# Substitutions in a helical minibinder against a phage protein

The surface that the binder covers on this phage protein is mostly helical. Methionine, valine and aromatic side chains form a hydrophobic patch, with charged residues nearby. The binder is a chain of 70 residues with three helices. All structures and outcomes described here are computed from a structural model, so they are plausible but untested by experiment.

Target sequence: MDIYQYMARLKPRERTYAERESSMFYVYIHELVTSELIKRKLITRKSMQFVISYTTHGNKTRAYQETHPMASKRTANVNAHKYYKRFDVYVAQSITMYLVHKSRLELAWAVKDINKIGIERYVNQLIQEIWKGKI

Starting binder sequence: KFSDPEKKKETDRLFSEAKEAIKEYHKKGLAARRDFANALTRVLSHASKNISEDDFDDLLGYFFMVFDSQ

At the start, binder helix 2 lies against target M24, V27, Y28 and E31, while helix 3 reaches target M24, F25 and K112. Each design makes one substitution in the template, meaning the best binder so far, and is compared with it.

Design 1. T41V replaces a helix 2 threonine that hydrogen bonds to target Y28. Predicted binding is sharply reduced, and T41 stays. The valine rests against target Y28 and L32, but the binder shifts, and its I22 leaves target M24. Since the two side chains are similar in shape, the likely problem is a methyl group where a polar hydroxyl used to sit.

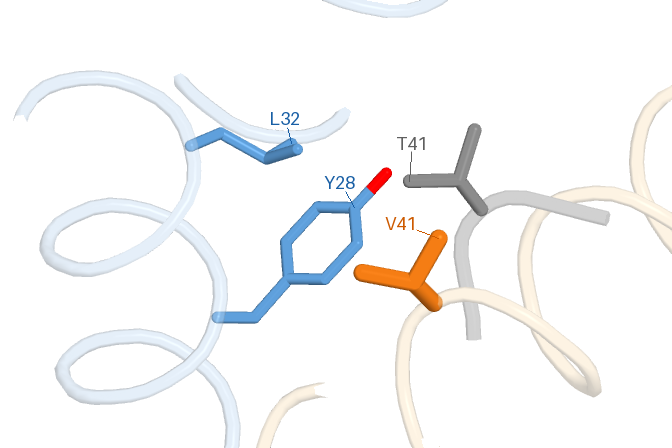
T41V beside target Y28 and L32, with the old side chain in gray, the new one in orange and target residues in blue. Dashes in these pictures mark polar contacts in a single prediction; some don't hold up in repeat predictions, and the text doesn't count them.

Design 2. F36K changes the helix 2 phenylalanine that lies against target M24, V27 and Y28. The substitution is predicted to diminish binding greatly and is dropped. No reliable bound arrangement emerges, so there are no new contacts to describe. A charged amine is probably costly to bury in so hydrophobic a patch.

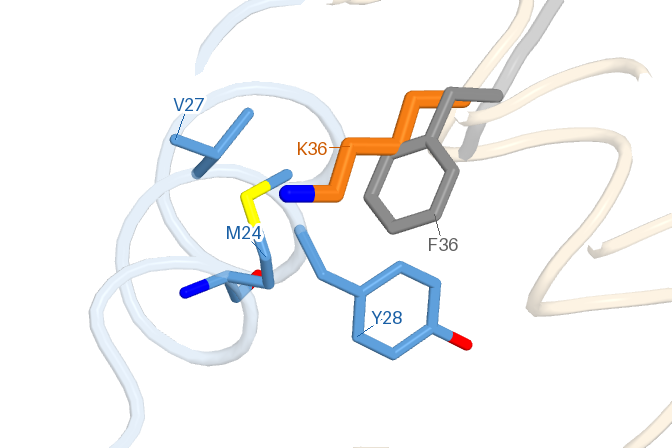
F36K superimposed on the template's pose, with target M24, V27 and Y28.

Design 3. T11F alters a helix 1 threonine that has no lasting contact with the target. Predicted binding is improved, and this design becomes the template. The phenylalanine makes no lasting contact either, but the binder settles differently: its R33 pairs with target E21, its L40 meets target M24 and its F64 meets target M7. The benefit appears indirect, perhaps arising from packing among the binder's own helices.

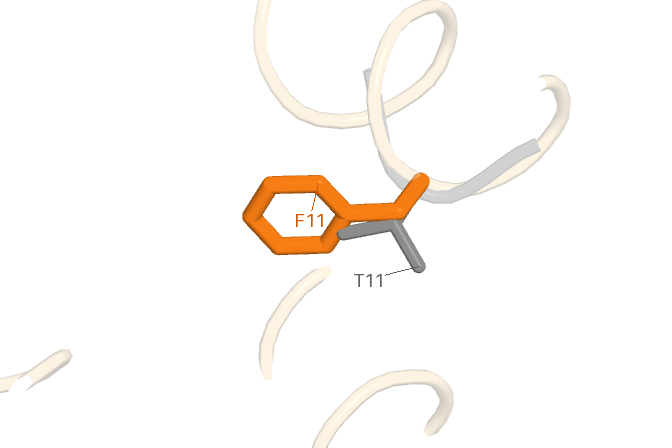
T11F, with the old binder superimposed on the new pose and no target residue near enough to draw.

Design 4. F67G removes a ring near the end of helix 3 that touches target M24. Predicted binding falls steeply, so F67 remains. Glycine only grazes target S22 and M24, and binder A37 and L40 lose their respective contacts with target Y28 and M24. Lost hydrophobic cover probably combines with glycine's tendency to loosen a helix.

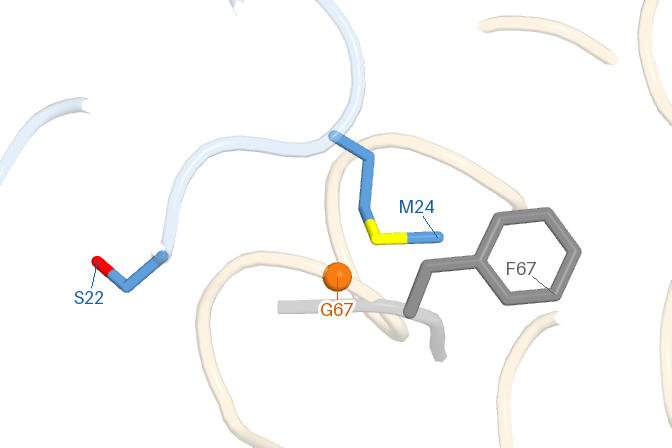
F67G with target S22 and M24.

Design 5. F63W enlarges a helix 3 residue that just brushes target M24. This is predicted to diminish binding, and the template is unchanged. Tryptophan packs against target M24 and F25, while binder A37 loses target Y28. The larger ring may gain its contacts at the expense of the fit elsewhere.

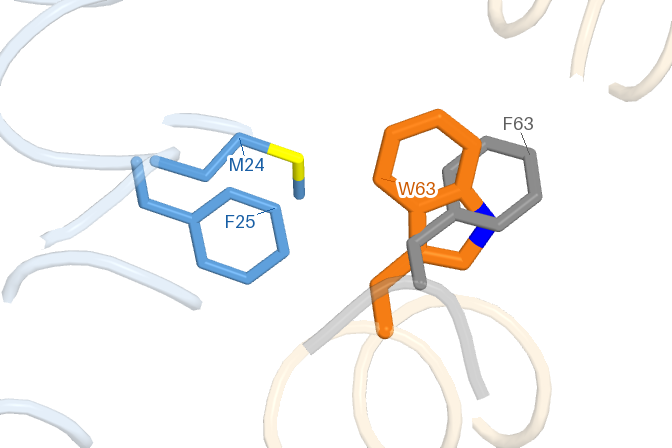
F63W with target M24 and F25.

Design 6. Y25F takes the hydroxyl from a helix 1 tyrosine that hydrogen bonds to target E21 and leans on target V27. Predicted binding is reduced, and the tyrosine is kept. The ring still meets V27, but the hydrogen bond is gone, as are some packing contacts elsewhere. The hydroxyl likely helps to position this edge of the binder.

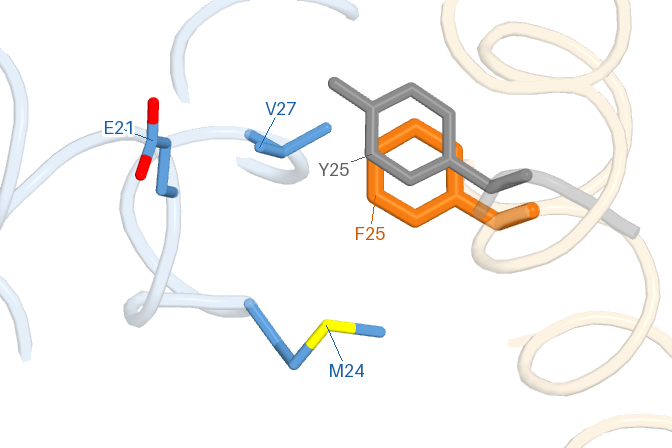
Y25F with target E21, M24 and V27.

Design 7. L30K puts a charge on helix 2 where leucine contacts target Q49 and I52. The change is predicted to diminish binding and is not retained. Lysine keeps the I52 contact and hydrogen bonds to target S53, but no longer touches Q49. The new bond may not repay the cost of drawing a charged group partly out of water.

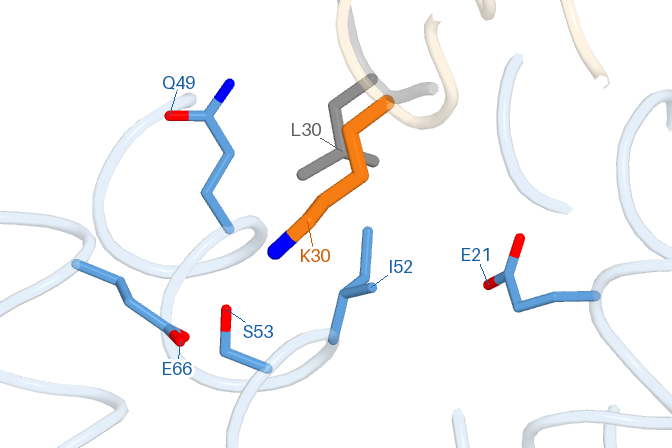
L30K among target residues including Q49, I52 and S53.

Design 8. R33K exchanges one positive side chain for another in helix 2. The arginine forms salt bridges with target E21 and E31, hydrogen bonds to H30 and packs along V27, H30 and E31. Predicted binding is reduced, so R33 stays. Lysine preserves the hydrogen bond and some packing but neither salt bridge, which suggests that arginine's reach and broad guanidinium group matter beyond its charge.

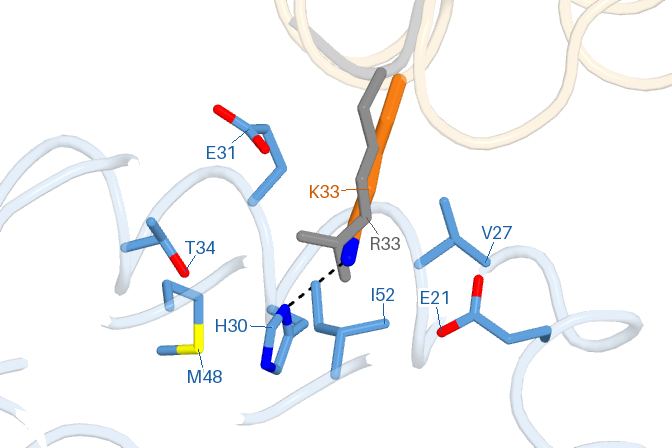
R33K among target residues including E21, V27, H30 and E31.

Design 9. F56I replaces a helix 3 ring that rests on target K112. A large loss of binding is predicted, and the substitution is set aside. Isoleucine makes no persistent target contact, and the salt bridge from binder R33 to target E21 also disappears. The shorter, branched side chain probably cannot reach the hydrocarbon stem of the lysine as the ring does.

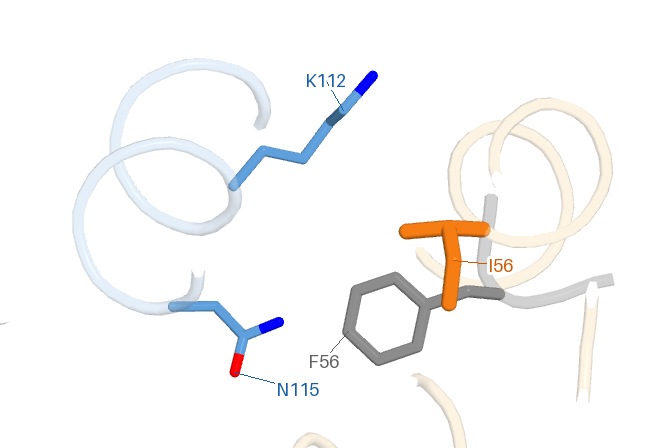
F56I with target K112 and N115.

Design 10. R33Y puts an aromatic ring in place of the arginine that links target E21, H30 and E31. Predicted binding is greatly reduced, and the template again keeps R33. The model cannot place this binder with confidence. A rigid, neutral side chain is presumably a poor partner for the two glutamates.

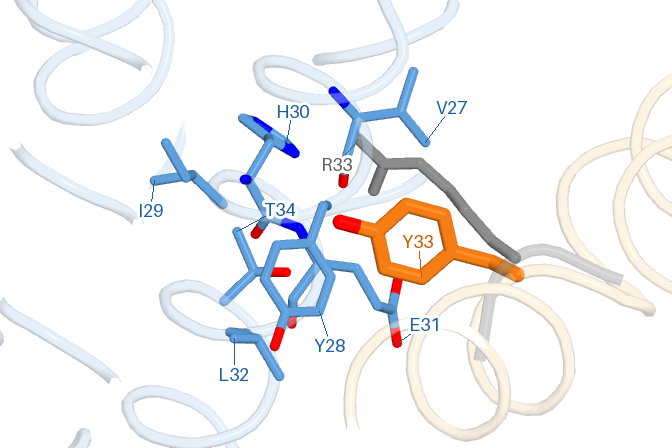
R33Y superimposed on the template's pose, with target residues including V27, H30 and E31.

Design 11. F64V shrinks a helix 3 residue that, in the current template, touches target I3, Y6, M7, F25 and R104. The substitution is predicted to boost binding and joins T11F in the template. Valine packs against target M24 and F25, while binder L30 loses target Q49. A compact side chain may seat more comfortably on the hydrophobic patch, even though it touches less of the target.

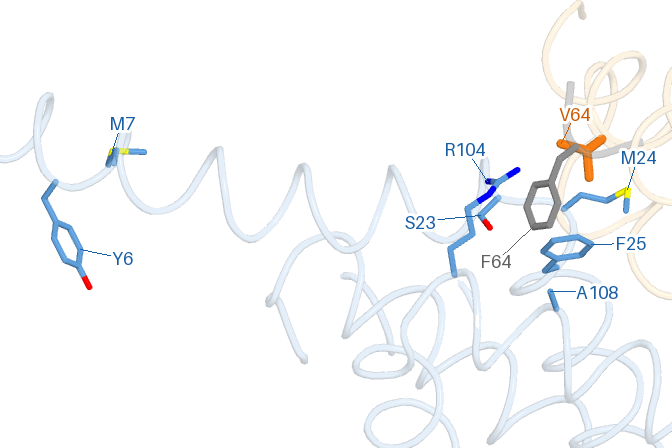
F64V among target residues including Y6, M7, M24, F25 and R104.

Design 12. F63G strips away a helix 3 side chain that now packs against target M24. Predicted binding drops severely, and F63 is retained. Glycine scarcely reaches M24, and new contacts from binder D68 to target S23 and M24 do not compensate. Together with design 5, this suggests that phenylalanine is about the size the space allows, although glycine may also weaken the helix.

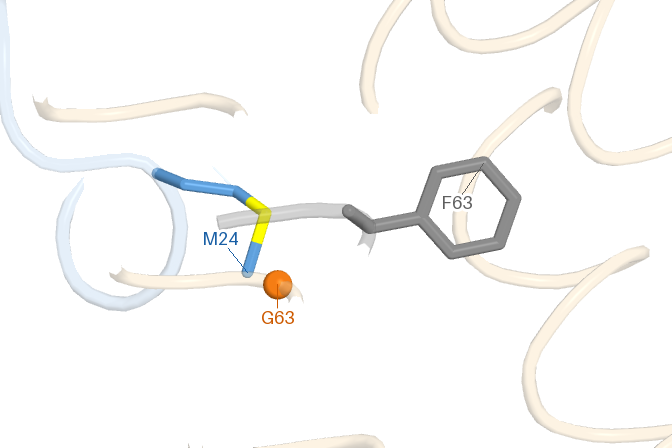
F63G with target M24.

Design 13. F67W enlarges the helix 3 ring that now lies against target S22, S23 and M24. Predicted binding is essentially unchanged, so the template keeps F67. Tryptophan touches target S23, M24 and V27 and hydrogen bonds to the backbone of S22. The site seems to have room for either aromatic residue, with no evident net gain from the added bond.

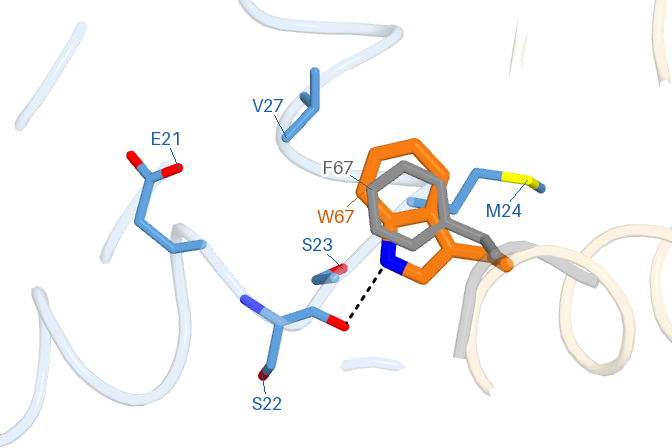
F67W among target residues including S22, S23, M24 and V27.

Design 14. K1M changes the binder's first residue, a loop lysine with no stable target contact. Predicted binding is improved, and the substitution is carried forward. Methionine packs against target Y4 and M7. Helix 1 also engages that region, with binder K8 touching target Y4, D12 hydrogen bonding to it, and F15 meeting target I3. A hydrophobic terminus probably helps hold the target's first helix against the binder.

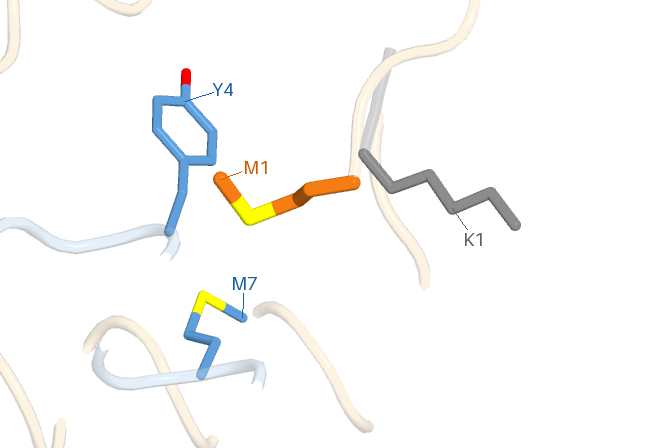
K1M with target Y4 and M7, the old binder superimposed on the new pose.

Design 15. D55E lengthens an acidic helix 3 residue that contacts target M7. There is little change in predicted binding, and D55 stays. Glutamate touches the same methionine, and binder L44 picks up target N115. With charge and partner preserved, the extra methylene appears to matter little.

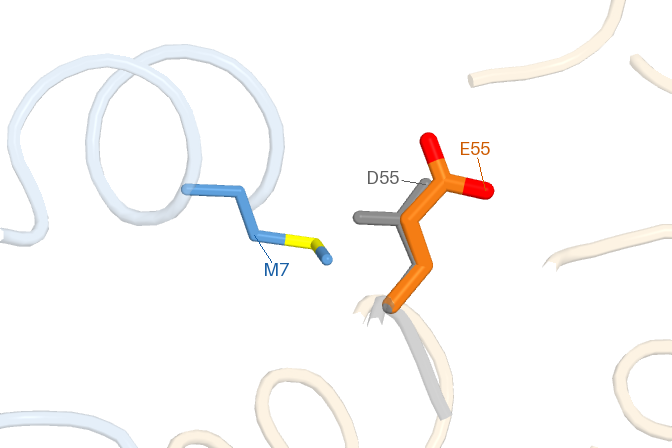
D55E with target M7.

Design 16. F67M trades the helix 3 ring on target M24 for a flexible hydrophobic chain. It is predicted to diminish binding and is not adopted. Methionine finds no consistent target contact, and binder L30 parts from target Q49 and I52. Set beside the glycine and tryptophan designs, this implies that the position needs a broad aromatic face as well as hydrophobicity.

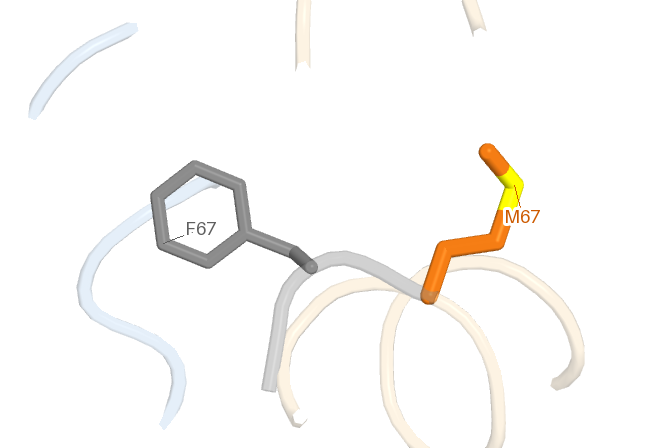
F67M, with the old binder superimposed on the new pose and no target residue near enough to draw.

Design 17. T41S removes a methyl group from the helix 2 threonine that both packs against and hydrogen bonds to target Y28. Predicted binding stays about level, and T41 remains. Serine only skims target Y28 and N115, while binder S48 gains a hydrogen bond to the N115 backbone. The bond to Y28 thus seems dispensable in this template. Small size and polarity may be what distinguish serine and threonine from the valine of design 1.

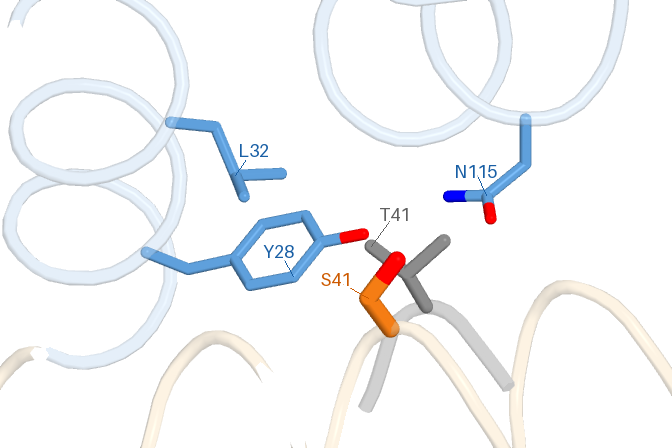
T41S with target Y28, L32 and N115.

Design 18. M65L replaces a helix 3 methionine that sits against target Y6. The design is predicted to bind about as well as the template, which is left as it is. Leucine makes the same contact, so either hydrophobic side chain apparently serves.

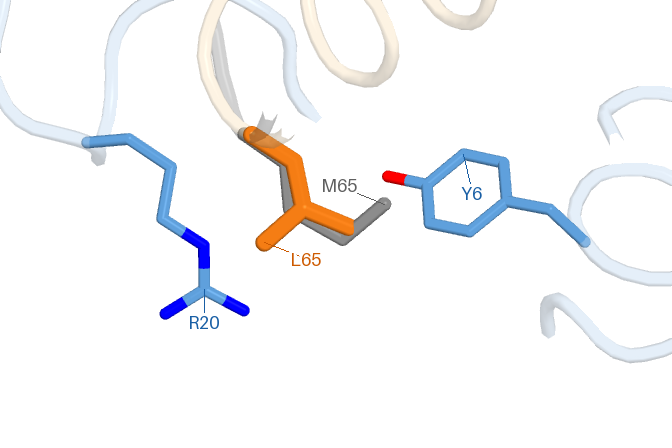
M65L with target Y6 and R20.

Design 19. F15L trims a helix 1 residue that touches target I3. Predicted binding is much the same, and F15 is kept. Leucine still meets I3, and binder F11 now joins it there, while binder M1 loses target Y4. These small adjustments may offset one another.

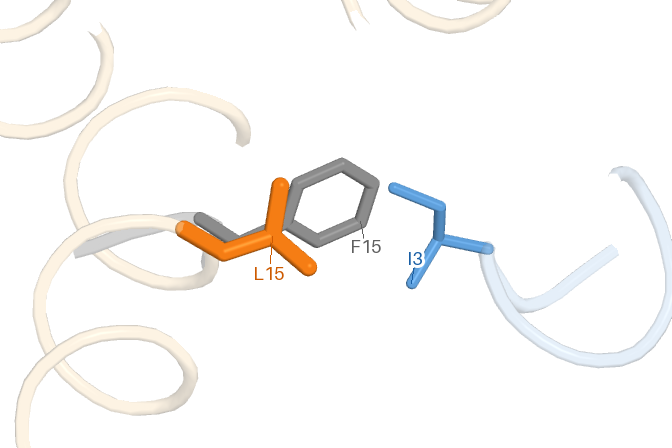
F15L with target I3.

The best of the series is design 14, which carries T11F+F64V+K1M. Its predicted binding is greatly improved over the start, and its interface is modelled with confidence.

Final binder sequence: MFSDPEKKKEFDRLFSEAKEAIKEYHKKGLAARRDFANALTRVLSHASKNISEDDFDDLLGYFVMVFDSQ

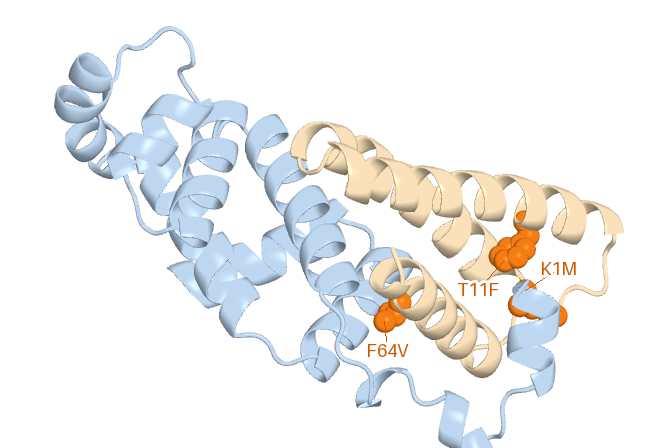
The whole final complex, with the target in pale blue, the binder in pale orange and the side chains that differ from the start as orange spheres.

The predictions favor a binder that covers target M24, F25, V27 and Y28 with hydrophobic side chains of suitable size. On the binder, that means phenylalanine at 36 and 63, phenylalanine or tryptophan at 67, and the smaller valine at 64. Around this patch, they favor binder R33 beside target H30 and E31, tyrosine at 25, leucine at 30 against target I52, phenylalanine at 56 against target K112, and a small polar residue at 41. Methionine at binder position 1 extends the interface along the target's first helix, and phenylalanine at 11 seems to help indirectly. Binder positions 15, 55 and 65 tolerate the conservative substitutions tried.

The same predictions argue against lysine at binder positions 30 or 36, glycine at 63 or 67, valine at 41, and tryptophan at 63. They also disfavor losing the hydroxyl at 25, the arginine at 33, or the ring at 56 or 67. On this surface, how well a side chain fits appears to count for more than how many target residues it touches.